Designing a nanobody against a DUF3088 protein

A loop cysteine, grouped with a leucine and two phenylalanines, marked the hydrophobic part of this site on a DUF3088 domain-containing protein from Bacteroidota. All structures and binding effects here were computed, and none was measured.

Target: MIQLFLLNPDFIDPKADKNGTVYYCPDCAIIEGILSYYPELRKELDIVYVDFETPRTGIVALIGEENQGSPVVIISKEETHNVDVSYFTAYGDVLFINSTTLIAKFLSEKYNVGLMHP

Starting nanobody: QVQLVESGGGSVQAGGSLRLSCAASGSTSLISIVGWFRQAPGKEREGVAALFILTDFTYYADSVKGRFTVSLDNAKNTVYLQMNSLKPEDTALYYCAASENFFPDYLAPSQYQYWGQGTQVTVSA

This is the structural model for those sequences.
Amino acid sequence: MIQLFLLNPDFIDPKADKNGTVYYCPDCAIIEGILSYYPELRKELDIVYVDFETPRTGIVALIGEENQGSPVVIISKEETHNVDVSYFTAYGDVLFINSTTLIAKFLSEKYNVGLMHP
Amino acid sequence: QVQLVESGGGSVQAGGSLRLSCAASGSTSLISIVGWFRQAPGKEREGVAALFILTDFTYYADSVKGRFTVSLDNAKNTVYLQMNSLKPEDTALYYCAASENFFPDYLAPSQYQYWGQGTQVTVSA
């Protein structure tokens, strides 16, 4: 199963301000928009929502502490059938993408949904 | 594919100013954050400043806060680092970097997917 990690919205970030302002991740919002346009994708993906705070243990367990950004797609090396993996990053037994542009490209190519306009 | 090219480095005396430029080209529409980093000889690369493209929110390392300002010229796809009141300890190779990903340590190099080649800044006593 291909995993897609997204950040839960409505988080507080003390580095951004001390006023308790509630935020969402703009990069994750782009991917949520794709999922909203093509809801059948939710059946194809193991979508995991993680909290803002580090350590993001589900991500860390798969791709290490240095790669805790979101959104991120993680696939096993055995799930590369019909996928161009030339732009994936290898980590142990998995491959991952942590670029929103490349995640959108992956979804379009793997599942034959619309391509993000340049 | 994003290409980043730094310019504006050079030599100045302590107390002086420099403005670095980071020109971005290629598929830049989804870049969320641009960061400035530096690496002095024998030291690890450290984050200096970050700018969120959509909102113009800025974040600075404590060592440069109040002296450095990061800004964006959307029309030119260029991010600037204005460095004032320069000190010898600011001597380093300065890099710009860009991210299409979100991680709350805005100054962590591992958050950034695209990197320039760097521009040297030398501050003499």

Numbering is sequential along each chain, with no antibody scheme applied. The binder's CDR3 supplied most of the starting interface: F102 lay against target L7, F11, C25 and F52, while binder N101 hydrogen-bonded to the target backbone. Every replacement below was made in the binder, and the parent sequence means the best design at that point.

1. Q113K replaced a CDR3 glutamine that hydrogen-bonded to the backbone of target N98. With this replacement, predicted affinity held about steady, and the parent sequence stayed. The lysine found no lasting partner, so its charge probably had little to offer in this setting.

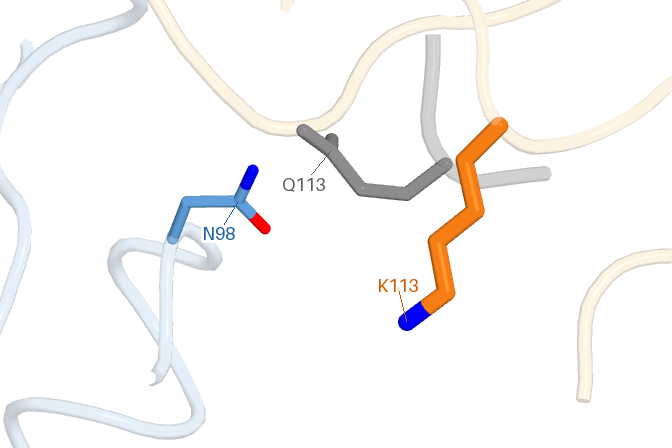
Q113K beside target N98, with the old side chain gray, the new one orange and the target blue. Only one of the repeated predictions is pictured each time, with dashes for its possible hydrogen bonds; the text counts only contacts that most of the models share.

2. F57Y, N101R and F103P came together. In CDR2, F57 had touched target A16. In CDR3, N101 had bonded to the backbone of target S70, P71 and N98, and F103 had rested on target T54, Q68 and G69. Next to the parent sequence, the variant was predicted to bind worse. It could not be placed reliably, though arginine may have been too long to reproduce the asparagine's bonds.

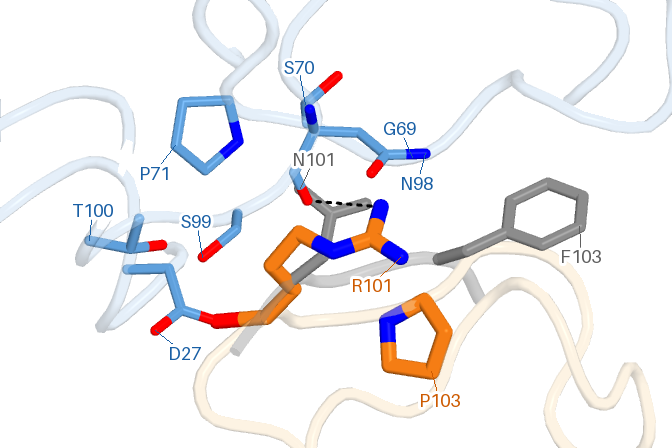
N101R and F103P with target G69, S70, P71 and N98.

3. N101Q, D105L and Y106W altered the same asparagine, an aspartate that grazed target K15, and a tyrosine that bonded to target D13 and leaned on K15. Their combined effect on modelled binding was detrimental. No dependable pose emerged. Lengthening the amide and removing the tyrosine hydroxyl could each have disrupted CDR3 hydrogen bonds.

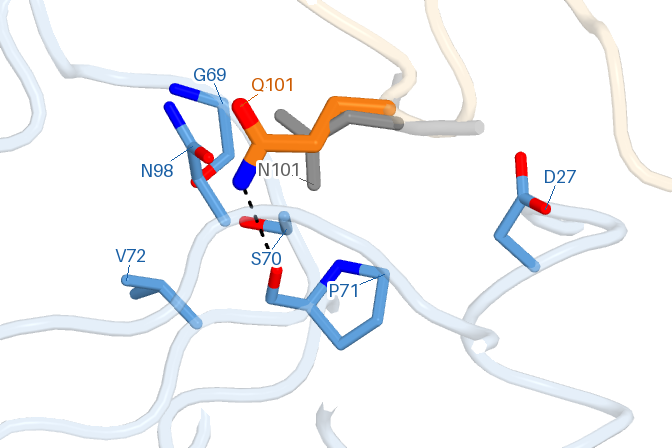
N101Q with target S70, P71 and N98.

4. F57Y, Y59L and S110D changed the CDR2 rings lying on target A16 and K15, plus a CDR3 serine bonded to the backbone of target E66. Together they weakened predicted binding. The geometry was uncertain, but an aspartate so near that glutamate might have been repelled.

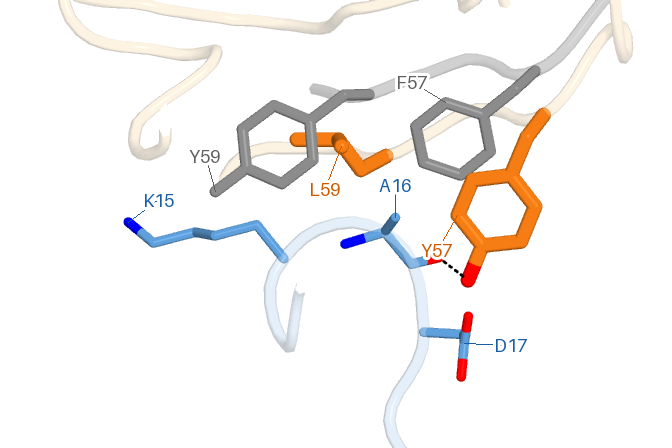
F57Y and Y59L with target K15, A16 and D17.

5. Y59F removed the hydroxyl from the ring lying on target K15. The replacement spared predicted affinity and was not kept. Phenylalanine still met the lysine, suggesting that the ring was enough in this background.

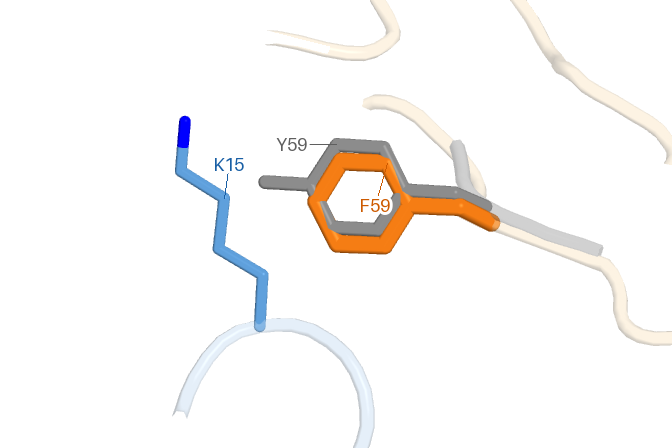
Y59F with target K15.

6. Y59D put an acid in place of that same ring on target K15. When the binder carried it, expected affinity stayed roughly level, leaving the parent sequence unchanged. Aspartate formed a salt bridge with the lysine, which binder F57 now also touched. These gains may have been offset in CDR3, where F102 lost a bond to target S70 and P104 left target R56.

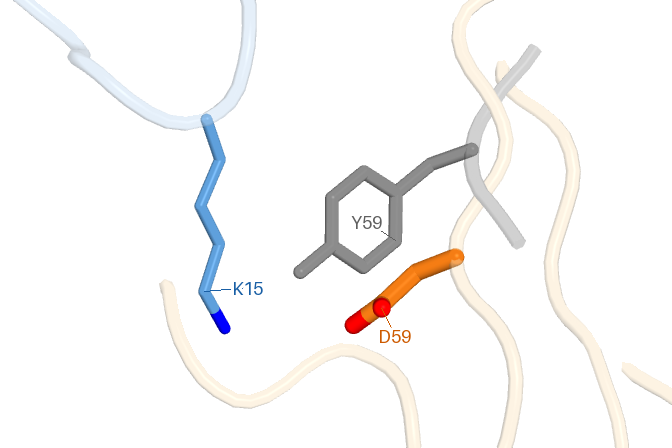
Y59D with target K15.

7. F57L, F103Y and P104R replaced the two rings changed in variant 2 and a CDR3 proline nestled against target F52, T54 and R56. Compared with the parent sequence, this variant had poorer computed binding. It gave no trustworthy structure. Exchanging proline for arginine may have loosened the loop and brought a like charge near target R56.

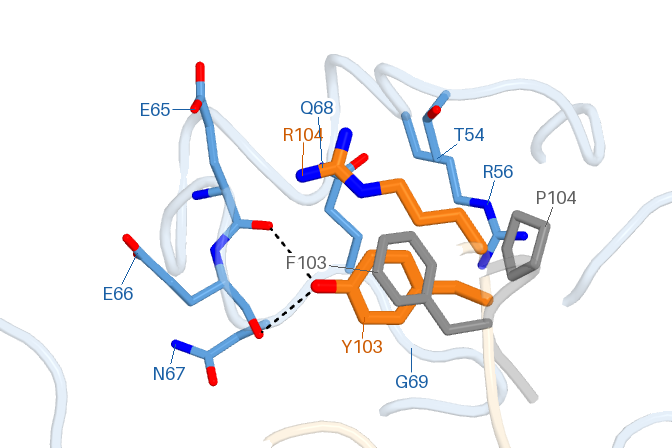
F103Y and P104R with target T54, R56, Q68 and G69.

8. E100L replaced a CDR3 glutamate that hydrogen-bonded to target S99, T100 and T101. The predicted effect on binding was strongly favorable, and this became the parent sequence. Leucine simply packed against target S99, while binder L30 gained target L102 and binder Q111 bonded to the backbone of target E65 and Q68. Stripping water from the glutamate had perhaps cost more than its hydrogen bonds repaid.

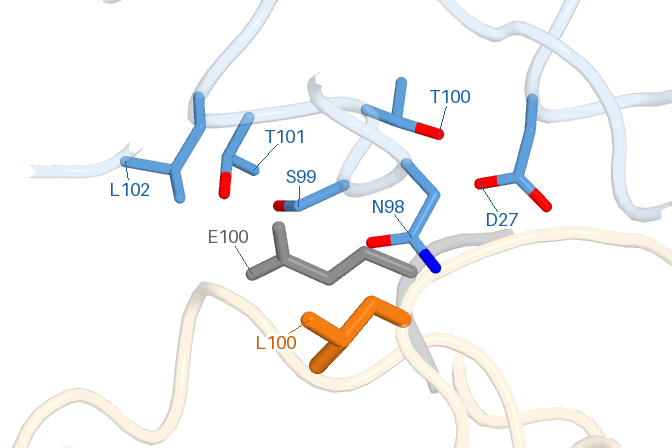
E100L with target S99, T100, T101 and L102.

9. S29E, N101F and F103A changed a CDR1 serine that brushed target T101, the asparagine bonded to the backbone of target P71 and N98, and a ring now only skimming target R56 and G69. The set sharply weakened modelled binding. No reliable pose was found, but phenylalanine's side chain cannot make the asparagine's hydrogen bonds, which was one plausible cause.

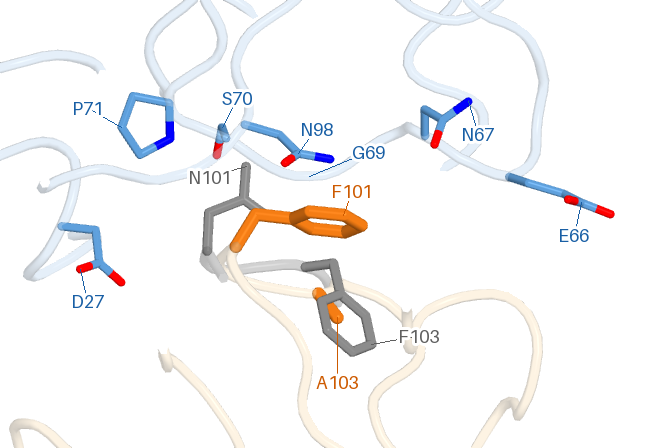
N101F and F103A with target G69, S70, P71 and N98.

10. Y59F again trimmed the tyrosine on target K15, now alongside binder L100. The replacement compromised predicted affinity. The ring kept its contact, while binder Q111 lost a bond to the backbone of target Q68. These contacts did not clearly explain the difference from variant 5.

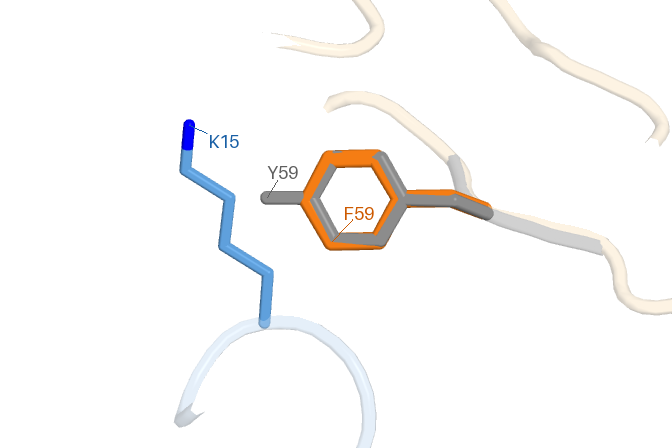
Y59F with target K15.

11. L100F enlarged the leucine resting on target S99. With phenylalanine there, expected affinity fell steeply. The complex could not be modelled with confidence. A rigid ring was probably too bulky for a space that suited leucine, so hydrophobicity alone seemed insufficient.

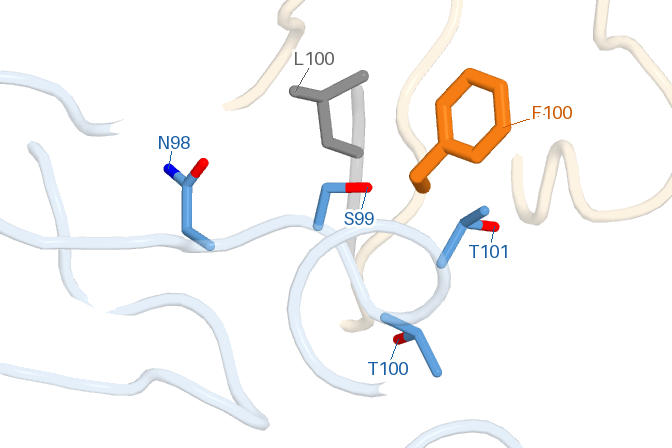
L100F with target N98, S99, T100 and T101.

12. S29D, F52Y and Q111E changed the serine near target T101, a CDR2 phenylalanine with no stable contact, and a CDR3 glutamine bonded to the backbone of target E65, E66 and Q68. Against the parent sequence, the variant was predicted to bind better, and all three were carried forward. Binder Y52 packed against target P26 and D27 and hydrogen-bonded to D27, including its backbone. The backbone of binder D29 bonded to target T101, while E111 only grazed the target. The new hydroxyl plausibly helped, though this variant could not separate the contributions.

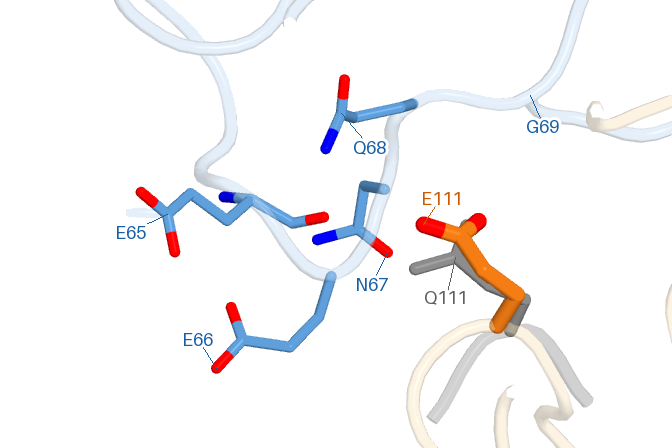
Q111E with the target loop from E65 to G69.

13. L30I and S99L replaced a CDR1 leucine lying on target T101 and L102 and a CDR3 serine without a steady partner. Their joint effect on computed binding was favorable, and both entered the parent sequence. Isoleucine kept the same neighbors, and the new leucine made no lasting target contact. Binder F103 gained packing with target R56, and binder E111 with target E66, while some other packing was lost. The contacts left the cause unclear, although the loops may have settled differently.

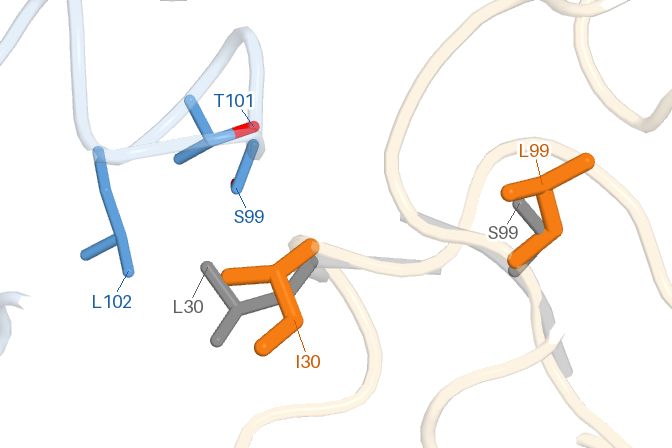
Binder L30I and S99L with target S99, T101 and L102.

14. Y59D and L100R put charges in place of the ring on target K15 and the leucine on target S99. The pair greatly weakened predicted binding. Arginine touched target S99 and bonded to N98, but aspartate made no salt bridge this time, and binder Y106 lost its bond to target D13. Burying a charge at position 100, losing the ring, or both could have been responsible.

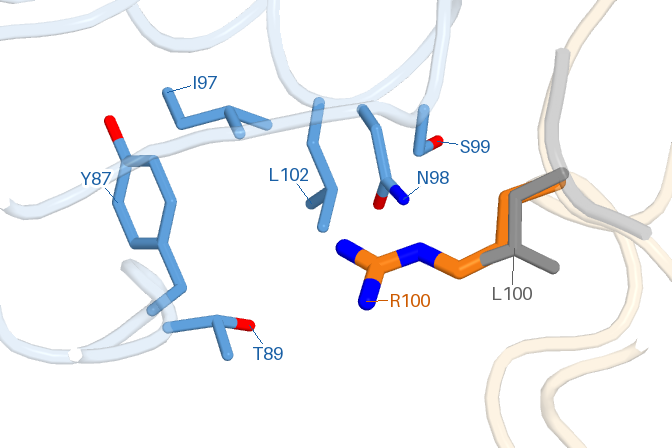
L100R with target N98, S99 and L102.

15. Y52W replaced the tyrosine that lay against target P26 and bonded to D27. The replacement lowered modelled affinity. Tryptophan held neither partner, suggesting that this spot favored both the size of tyrosine and a hydroxyl able to donate to aspartate.

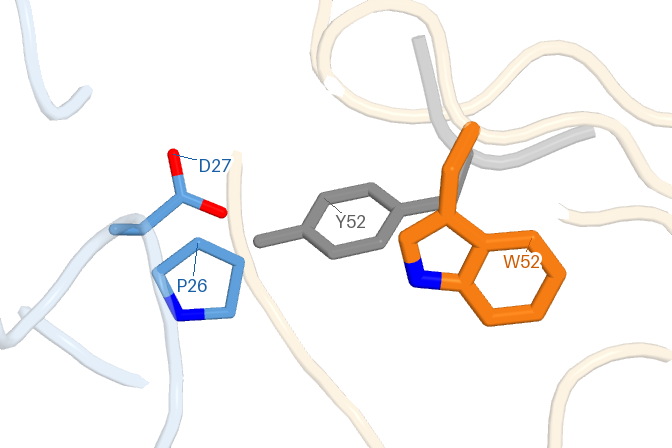
Y52W with target P26 and D27.

16. Y59G removed the side chain resting on target K15. With glycine there, predicted affinity dropped sharply. The lysine contact vanished, as did the bond from binder Y106 to target D13. Having neither a ring nor a charge, glycine probably could not help hold that target loop, and it may also have made CDR2 more flexible.

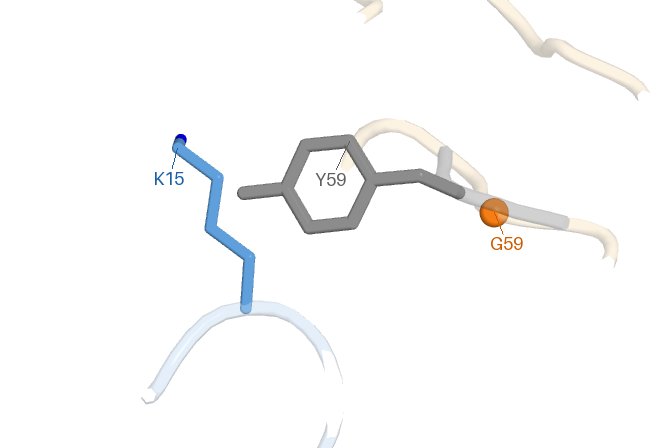
Y59G with target K15.

17. Q113K returned, replacing a glutamine that by now only brushed target E66, N67 and N98. Next to the parent sequence, the variant was predicted to bind better, and it was kept. Lysine hydrogen-bonded to target N67 and the backbone of E66, while binder E111 gained a bond to the backbone of target N67. The replacements adopted since variant 1 had probably brought these partners within reach.

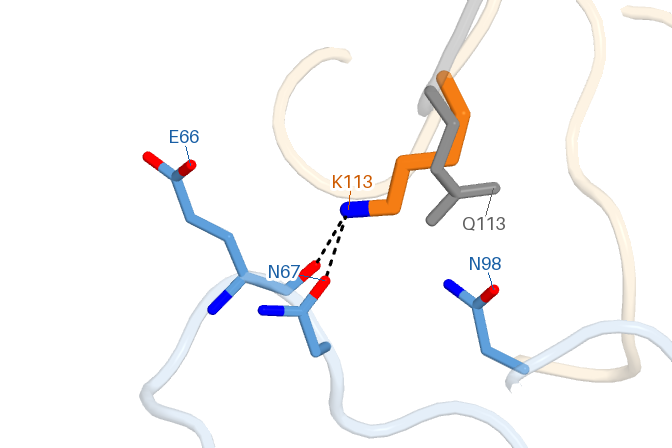
Q113K with target E66, N67 and N98.

Variant 17 was the best design overall, with far better predicted binding than the start and a confidently modelled interface. It carried S29D, L30I, F52Y, S99L, E100L, Q111E and Q113K.

Final nanobody: QVQLVESGGGSVQAGGSLRLSCAASGSTDIISIVGWFRQAPGKEREGVAALYILTDFTYYADSVKGRFTVSLDNAKNTVYLQMNSLKPEDTALYYCAALLNFFPDYLAPSEYKYWGQGTQVTVSA

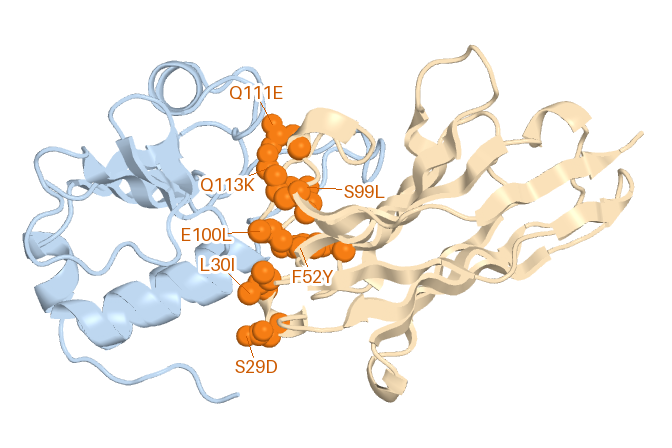
The final complex, with the target pale blue, the binder pale orange and side chains that differ from the start as orange spheres.

For this target, the predictions favored an interface carried by CDR3. That meant a medium-sized aliphatic residue at binder position 100, an asparagine at 101 to bond with the target backbone, and a phenylalanine at 102 on the patch around target C25, followed by binder F103, P104 and Y106. F102 was never varied, and N101, F103, P104 and Y106 changed only in groups, so their individual roles were inferred from contacts. In CDR2, the models preferred tyrosine both at 52, facing target P26 and D27, and at 59, along target K15. Lysine at binder position 113 suited target E66 and N67 once the other replacements were present. The predictions argued against glutamate or a bulky ring at binder position 100, tryptophan at 52, glycine at 59, and combined replacements that disturbed the CDR3 stretch from 101 to 106.